The target is an Smr domain-containing protein from Mycoplasmatota.

Target sequence: MRFKIDLHGYNVEQALSKLILGLFQAKEQDYDYLEIITGKGTGAMQVTVEQFLEDENLEYYIEREGCYIVNLSYYGDSDYID

Starting antibody Fv, with heavy (HC) and light (LC) chains each numbered sequentially: VH: EVQLVESGGGLVQPGGSLRLSCAASEFTISKYNMSWVRQAPGKGLEWVSVIVLSGKTYYADSVKGRFTISRDNSKNTLYLQMNSLRAEDTGVYYCARYYTPGLRYWGQGTLVTVSS VL: DIQMTQSPSSLSASVGDRVTITCQASQDIRNFLNWYQQKPGKAPKLLIFDATTLQTGVPSRFSASGSGTDFTFTISSLQPEDIATYYCHQSLLITLTFGQGTRLEIK

Structure prediction before any mutation:
């Protein structure tokens, strides 16, 4: 189950806030994946998303240009408790 | 039920410091974005700071460089270290827990008075 | 920063009246707006999130609408227990901003 974050129409500051709040919401609601949409030809936004994901130590792959799929699996010995 | 209990408020002179605590019960504090919100006497709500899941912190411009939000997961407690206090920092300080996407759970607040 | 401007700053109404409060954002915040109720001497309570969605347990007389920059909060039939100050709150940015509040009194 994928929690969708569509960043079309956001500036960089807004996108970063949406990513932070969306990550929290996806984990709160037990989603398995984030789907982050930046759109094609959005280099600054793509860099912003990639930097955010690397800073958060989140595993991801690029499904297509401007579409990031993030694995939200929890480790059993993590600080996160169901 | 979720409970948040603030403490550590009091009277302090300008330039002084205080550390506020917010003890959380019935939930694990590190699983939630946590925020401080203040309210000057007779005035509206003003957001102060947030600590997010990763431990990153964000601050209102009015307190940036003077206040530090932190948490101690072993004590299930949120903190606000307030340095270089000013008269305009006077108010009731609430801790609040995010519940998607708003601030659903609030403590009852602790009063900070900055006065000579 | 996104500034939130509420109108009116205060109002007085009778039980059973329809009450309307507006909130204007300084920039397009889409639907990232929440409404809070704060009764005297109490912490704020979240009533409405995402501009229009009622929080669980909130009476159906409360409603809200709007998107972009202009938002409206409505109490369809004012009750005595609704005496409070109401705040709008933008949640587009992690650096949250509240409106200045609207104080509601029962006549």
């Amino acid at each position: 189950m994928r929690f969708k974050i569509d960043l079309h129409g956001y500036n960089v500051e807004q996108a970063l806030s949406k990513l932070i709040l969306g990550l929290f919401q996806a984990k709160e609601q037990d989603y398995d994946y984030l789907e982050i949409i930046t759109g094609k030809g959005t280099g600054a936004m793509q860099v912003t998303v990639e930097q955010f994901l690397e800073d958060e130590n989140l595993e991801y792959y690029i499904e297509r240009e401007g579409c990031y799929i993030v694995n939200l699996s929890y480790y059993g010995d993590s600080d996160y408790i169901d | 039920e979720v409970q948040l209990v603030e403490s550590g408020g009091g009277l302090v002179q300008p330039g002084g410091s205080l550390r506020l605590s917010c003890a959380a019960s019935e939930f694990t504090i590190s699983k939630y974005n946590m925020s401080w919100v203040r309210q000057a006497p007779g005035k509206g709500l003003e957001w102060v700071s947030v600590i997010v899941l990763s431990g990153k912190t964000y601050y209102a411009d009015s307190v940036k460089g003077r206040f530090t939000i932190s948490r101690d997961n072993s004590k299930n407690t949120l903190y606000l270290q307030m340095n270089s206090l000013r008269a305009e920092d006077t108010g009731v300080y609430y801790c609040a827990r995010y519940y998607t996407p708003g601030l659903r759970y609030w403590g009852q607040g602790t009063l900070v008075t900055v006065s000579s | 920063d996104i500034q939130m401007t509420q109108s009116p700053s205060s109002l007085s109404a009778s039980v059973g009246d329809r009450v309307t409060i507006t909130c204007q954002a300084s920039q397009d915040i889409r639907n990232f707006l929440n409404w809070y109720q704060q009764k005297p001497g109490k912490a704020p309570k979240l009533l409405i999130f995402d501009a229009t969605t009622l929080q669980t347990g909130v009476p159906s007389r409360f409603s809200a609408s709007g998107s972009g920059t202009d938002f409206t909060f409505t109490i369809s039939s004012l009750q005595p227990e609704d005496i409070a100050t109401y705040y709008c709150h933008q949640s587009l940015l992690i650096t949250l901003t509240f409106g200045q509040g609207t104080r509601l009194e029962i006549k």

All structures and binding effects described here are predicted, not measured.

## Mutant 1

What does HC Y58N + LC L92Y do?

Prediction: The mutant scores far below its parent, the starting design. In the parent, HC Tyr58 rests on target Ile20, and LC Leu92 on target Tyr10 and Gln14. Asparagine may cover too little and tyrosine may crowd its site, but the mutant cannot be placed reliably.

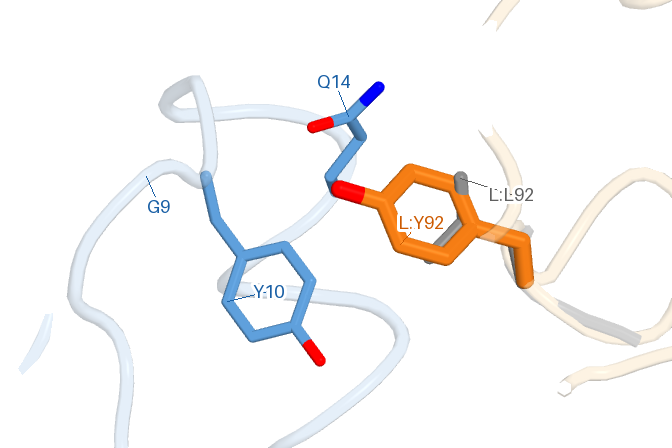
LC L92Y overlaid on the parent's pose near target Gly9, Tyr10 and Gln14, with the old side chain gray, the new orange and the target blue. The close-ups each come from a single predicted structure, whose polar contacts are dashed; a bond that most other predictions lack is treated as absent in the text.

## Mutant 2

Does HC G55N matter?

Prediction: It should be harmless but no improvement, so the parent stays. Neither glycine nor asparagine makes steady contact with the target.

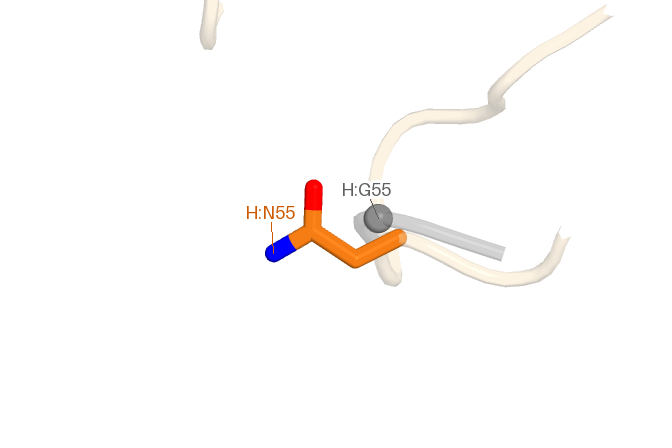
HC G55N, with no target residue close enough to show.

## Mutant 3

How does HC Y99P + LC D28L fare?

Prediction: The predicted effect is negative. HC Tyr99 lies against target Glu28 in the parent, while LC Asp28 has no steady partner. The new pose is uncertain; proline may distort CDR-H3, though its effect is not isolated.

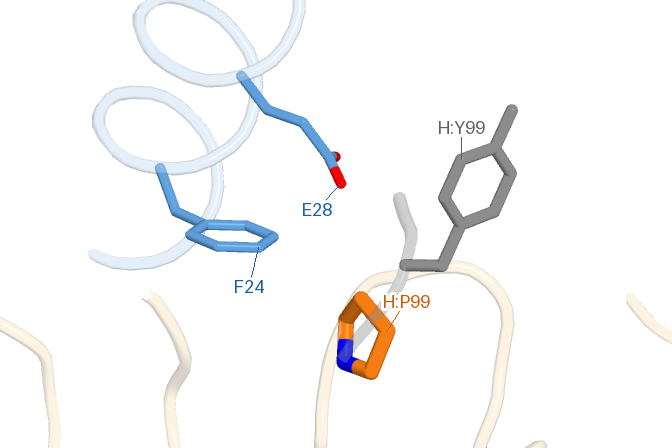
HC Y99P near target Phe24 and Glu28.

## Mutant 4

What happens with HC N33F?

Prediction: This mutant is expected to be a stronger binder, and becomes the parent. HC Asn33 contacts only target Phe24, whereas phenylalanine also reaches target Ile20 and Leu21. A nonpolar ring probably suits this hydrophobic helix face better than a polar amide.

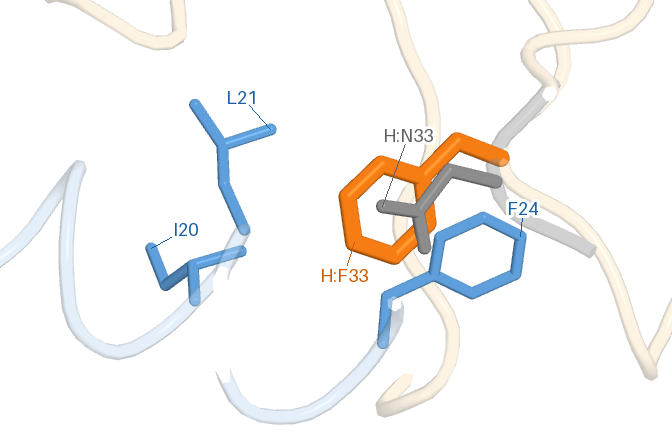
HC N33F beside target Ile20, Leu21 and Phe24.

## Mutant 5

What about HC S54N + LC L92R + LC I94L?

Prediction: It scores far below the parent, with no dependable pose. The parent's HC Ser54 hydrogen-bonds to target Glu56, while LC Ile94 touches target Leu21 and makes a backbone hydrogen bond to target Ser17. Disturbing these, or putting a charge where LC Leu92 meets target Tyr10, could be responsible.

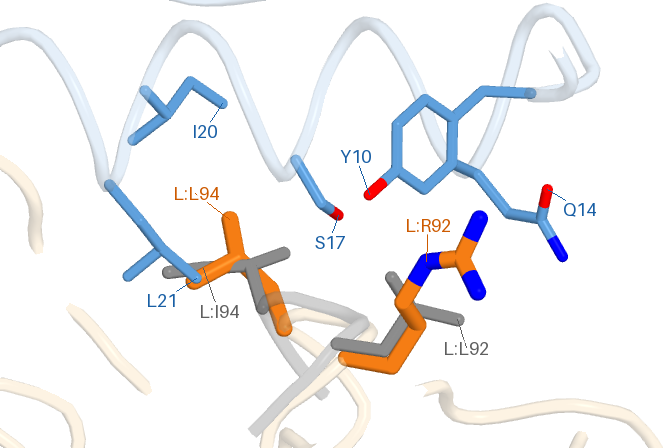
LC L92R + LC I94L overlaid on the parent's pose near target Tyr10, Gln14, Ser17 and Leu21.

## Mutant 6

How does HC S54R + HC Y98H + LC F32L compare?

Prediction: The combination is predicted to be very harmful. In the parent, HC Tyr98 covers target Leu21 and Phe24, and LC Phe32 meets target Tyr10. Replacing both large rings may cost packing, although the new arrangement is unresolved.

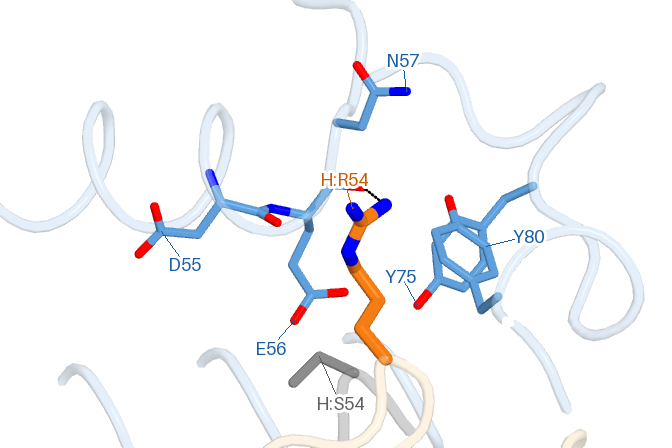
HC S54R near target Asp55, Glu56 and Tyr75.

## Mutant 7

What follows from HC Y32L + HC Y98R + HC Y99F?

Prediction: A much weaker binder is expected, and no trustworthy pose emerges. HC Tyr32 touches target Phe24 and Tyr80 in the parent, and HC Tyr99 touches target Glu28. Another suspect is HC Arg98, which would bring charge to a hydrophobic patch.

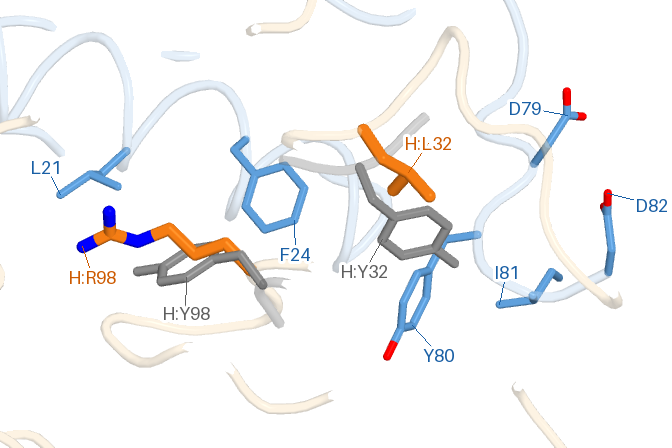
HC Y98R + HC Y32L near target Leu21, Phe24 and Tyr80.

## Mutant 8

Where does HC F33H + LC L93N + LC I94T land?

Prediction: It scores far below the parent. All three side chains become more polar, including LC Leu93, which lies along target Glu13 and Gln14. Lost hydrophobic contact is plausible, but the modelled pose is too doubtful to show it.

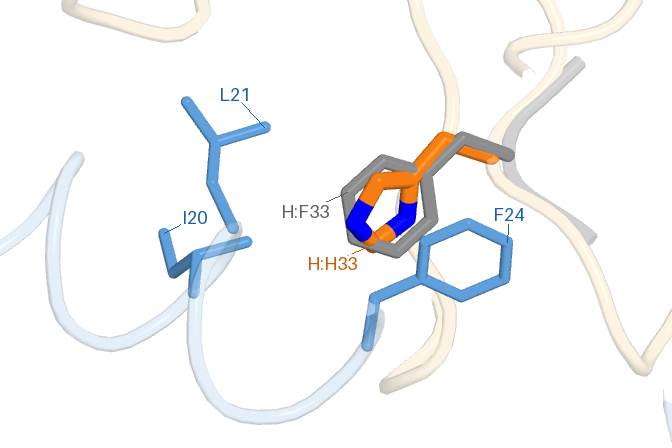
HC F33H overlaid on the parent's pose beside target Ile20, Leu21 and Phe24.

## Mutant 9

What is the effect of HC S54R + HC Y58F + LC N31K?

Prediction: The predicted effect is negative. HC Arg54 replaces serine's hydrogen bond to target Glu56 with a salt bridge and reaches target Tyr75. HC Phe58 meets target Ile20 more fully than tyrosine does, and LC position 31 still has no steady contact. These local changes do not explain the decline, but elsewhere HC Thr100 loses its backbone hydrogen bond to target Glu28, which may contribute.

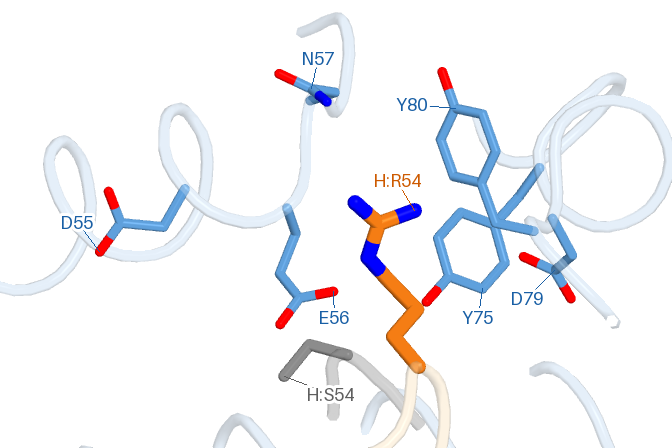
HC S54R with target Glu56, Tyr75 and Asp79.

## Mutant 10

How does HC F33V + HC S54G + HC R97D turn out?

Prediction: It is predicted to be very harmful, leaving the pose uncertain. HC Val33 offers the target helix less surface, and HC Gly54 lacks a hydroxyl for target Glu56. HC Arg97 has no steady target contact, but reversing its charge might unsettle CDR-H3.

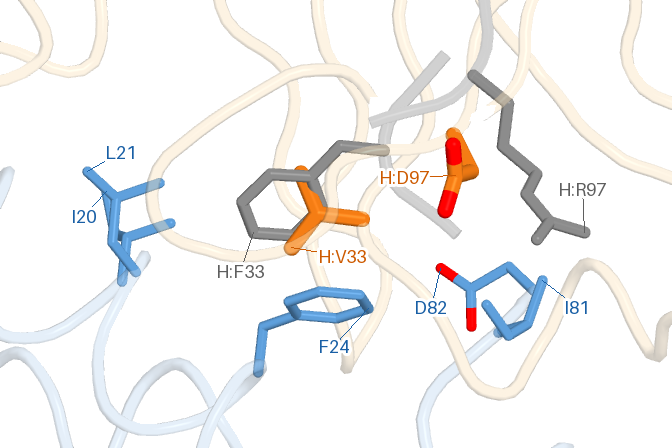
HC F33V + HC R97D near target Ile20, Leu21, Phe24 and Asp82.

## Mutant 11

And HC V52T + HC R97K + LC R30G?

Prediction: Binding is expected to be much weaker. The parent's HC Val52 touches target Ile20, while LC Arg30 rests on target Tyr10 and hydrogen-bonds to the backbone of target His8 and Gly9. Glycine cannot replace that side chain, though three substitutions and an unreliable pose leave the cause open.

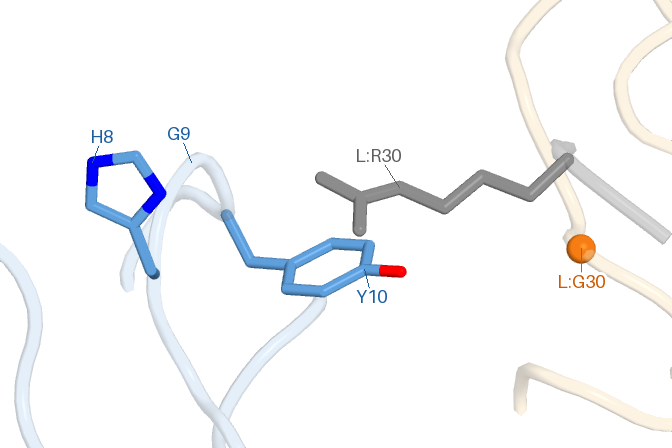
LC R30G beside target His8, Gly9 and Tyr10.

## Mutant 12

What does HC Y32N change?

Prediction: The mutant scores about level with the parent, which is kept. Tyrosine contacts target Phe24 and Tyr80, while asparagine only grazes that phenylalanine, suggesting the HC ring is dispensable.

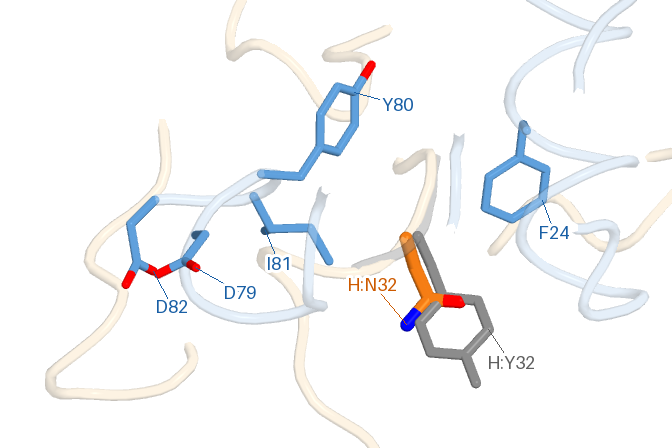
HC Y32N near target Phe24, Asp79 and Tyr80.

## Mutant 13

What does HC Y98H do alone?

Prediction: The predicted effect is strongly negative, and the antibody has no reliable placement. Smaller, more polar histidine probably cannot cover target Leu21 and Phe24 as tyrosine does. This substitution alone could account for mutant 6.

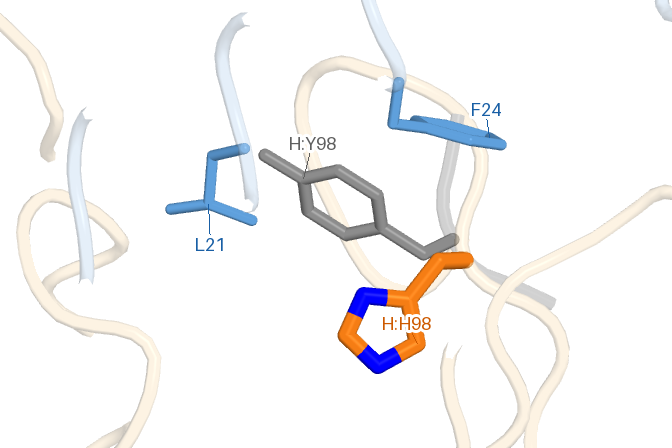
HC Y98H beside target Leu21 and Phe24.

## Mutant 14

Does LC S91V make a difference?

Prediction: The predicted effect is neutral, and the parent stays. Serine and valine both only brush target Leu21, so the added hydrophobic surface apparently goes unused.

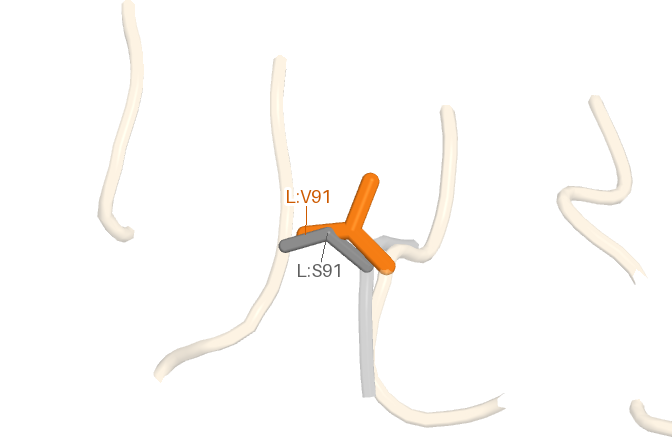
LC S91V, with no target residue near enough to draw.

## Mutant 15

What comes of HC K31N + HC F33L?

Prediction: The mutant scores above the parent and replaces it. HC Lys31 has a salt bridge to target Asp79 and a backbone hydrogen bond with target Tyr80; asparagine only skims them and target Phe24. HC Leu33 keeps contact with target Phe24 but gives up Ile20 and Leu21. These reduced contacts do not explain the gain.

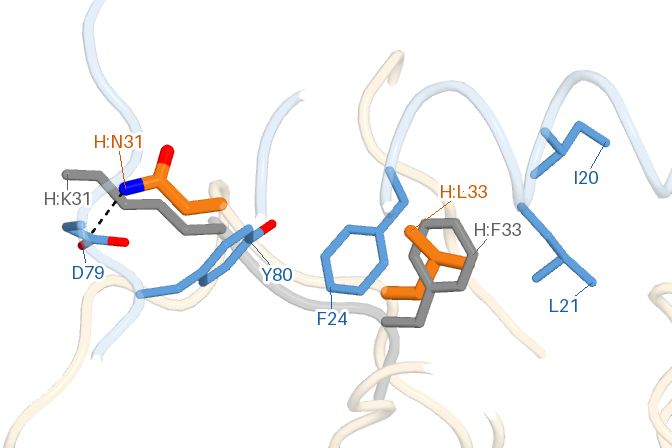
HC K31N + HC F33L near target Ile20, Leu21, Phe24, Asp79 and Tyr80.

## Mutant 16

How does HC S54R + HC G55N + HC Y99E perform?

Prediction: The set is predicted to be helpful and is carried forward. HC Arg54 trades serine's hydrogen bonds to target Glu56 for a salt bridge, and both it and HC Leu53 gain contact with target Tyr75. HC Lys56 switches its salt bridge from target Asp55 to Glu56, and LC Arg30 gains a hydrogen bond to the target His8 backbone.

HC Asn55 has no steady partner, while HC Glu99 replaces packing with a like charge near target Glu28. Arginine may suit the acidic patch, but it also appears in mutants 6 and 9, so the credit belongs to the combination.

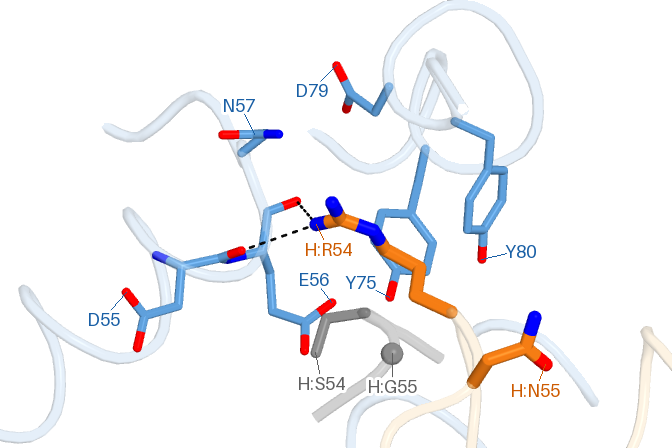
HC S54R + HC G55N near target Asp55, Glu56 and Tyr75.

## Mutant 17

What results from HC Y98H + HC T100P + LC L92D?

Prediction: It scores far below the parent, without a credible pose. HC Y98H may suffice, given mutant 13. Proline also lacks the hydroxyl and backbone NH that HC Thr100 can offer target Glu28, and LC Asp92 puts charge where leucine lies against target Tyr10, Gln14 and Lys18.

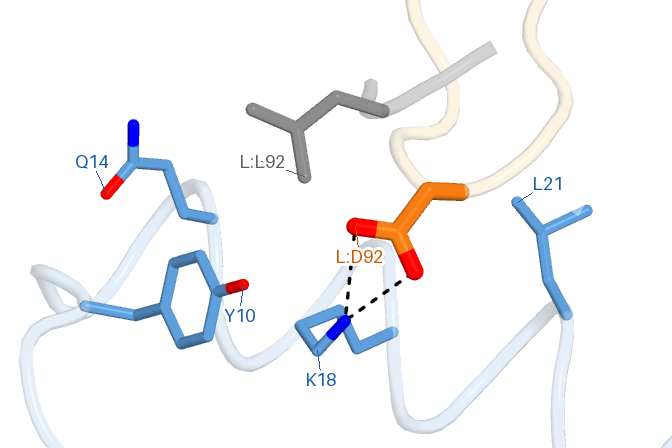
LC L92D near target Tyr10, Gln14, Lys18 and Leu21.

## What the predictions favor

The best design is mutant 16, which scores far above the start. Relative to the starting sequence, it carries HC K31N + HC N33L + HC S54R + HC G55N + HC Y99E.

Final sequence: VH: EVQLVESGGGLVQPGGSLRLSCAASEFTISNYLMSWVRQAPGKGLEWVSVIVLRNKTYYADSVKGRFTISRDNSKNTLYLQMNSLRAEDTGVYYCARYETPGLRYWGQGTLVTVSS VL: DIQMTQSPSSLSASVGDRVTITCQASQDIRNFLNWYQQKPGKAPKLLIFDATTLQTGVPSRFSASGSGTDFTFTISSLQPEDIATYYCHQSLLITLTFGQGTRLEIK

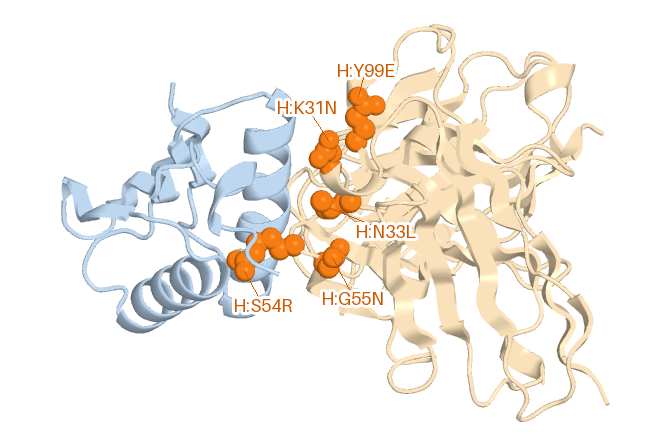
The final complex, with the target pale blue, the antibody pale orange and side chains that differ from the start as orange spheres.

The predictions favor nonpolar cover for target Ile20, Leu21 and Phe24. The clearest evidence supports tyrosine at HC 98 and a sizeable hydrophobic residue at HC 33: phenylalanine, or leucine when paired with HC Asn31. HC Val52, Leu53 and Tyr58 and LC Ile94 complete that cover.

Around it, the favored design sets positive HC Arg54 and Lys56 against target Glu56, keeps HC Thr100 hydrogen-bonded to target Glu28, and surrounds target Tyr10 with LC Arg30, Phe32 and Leu92. Their individual contributions are not isolated.

HC 32, HC 55 and LC 91 tolerate the single substitutions tried. The predictions argue against histidine at HC 98 and, less certainly because the substitutions come in groups, against proline at HC 99 or 100, glycine at LC 30, and polar or charged replacements at LC 92 to 94.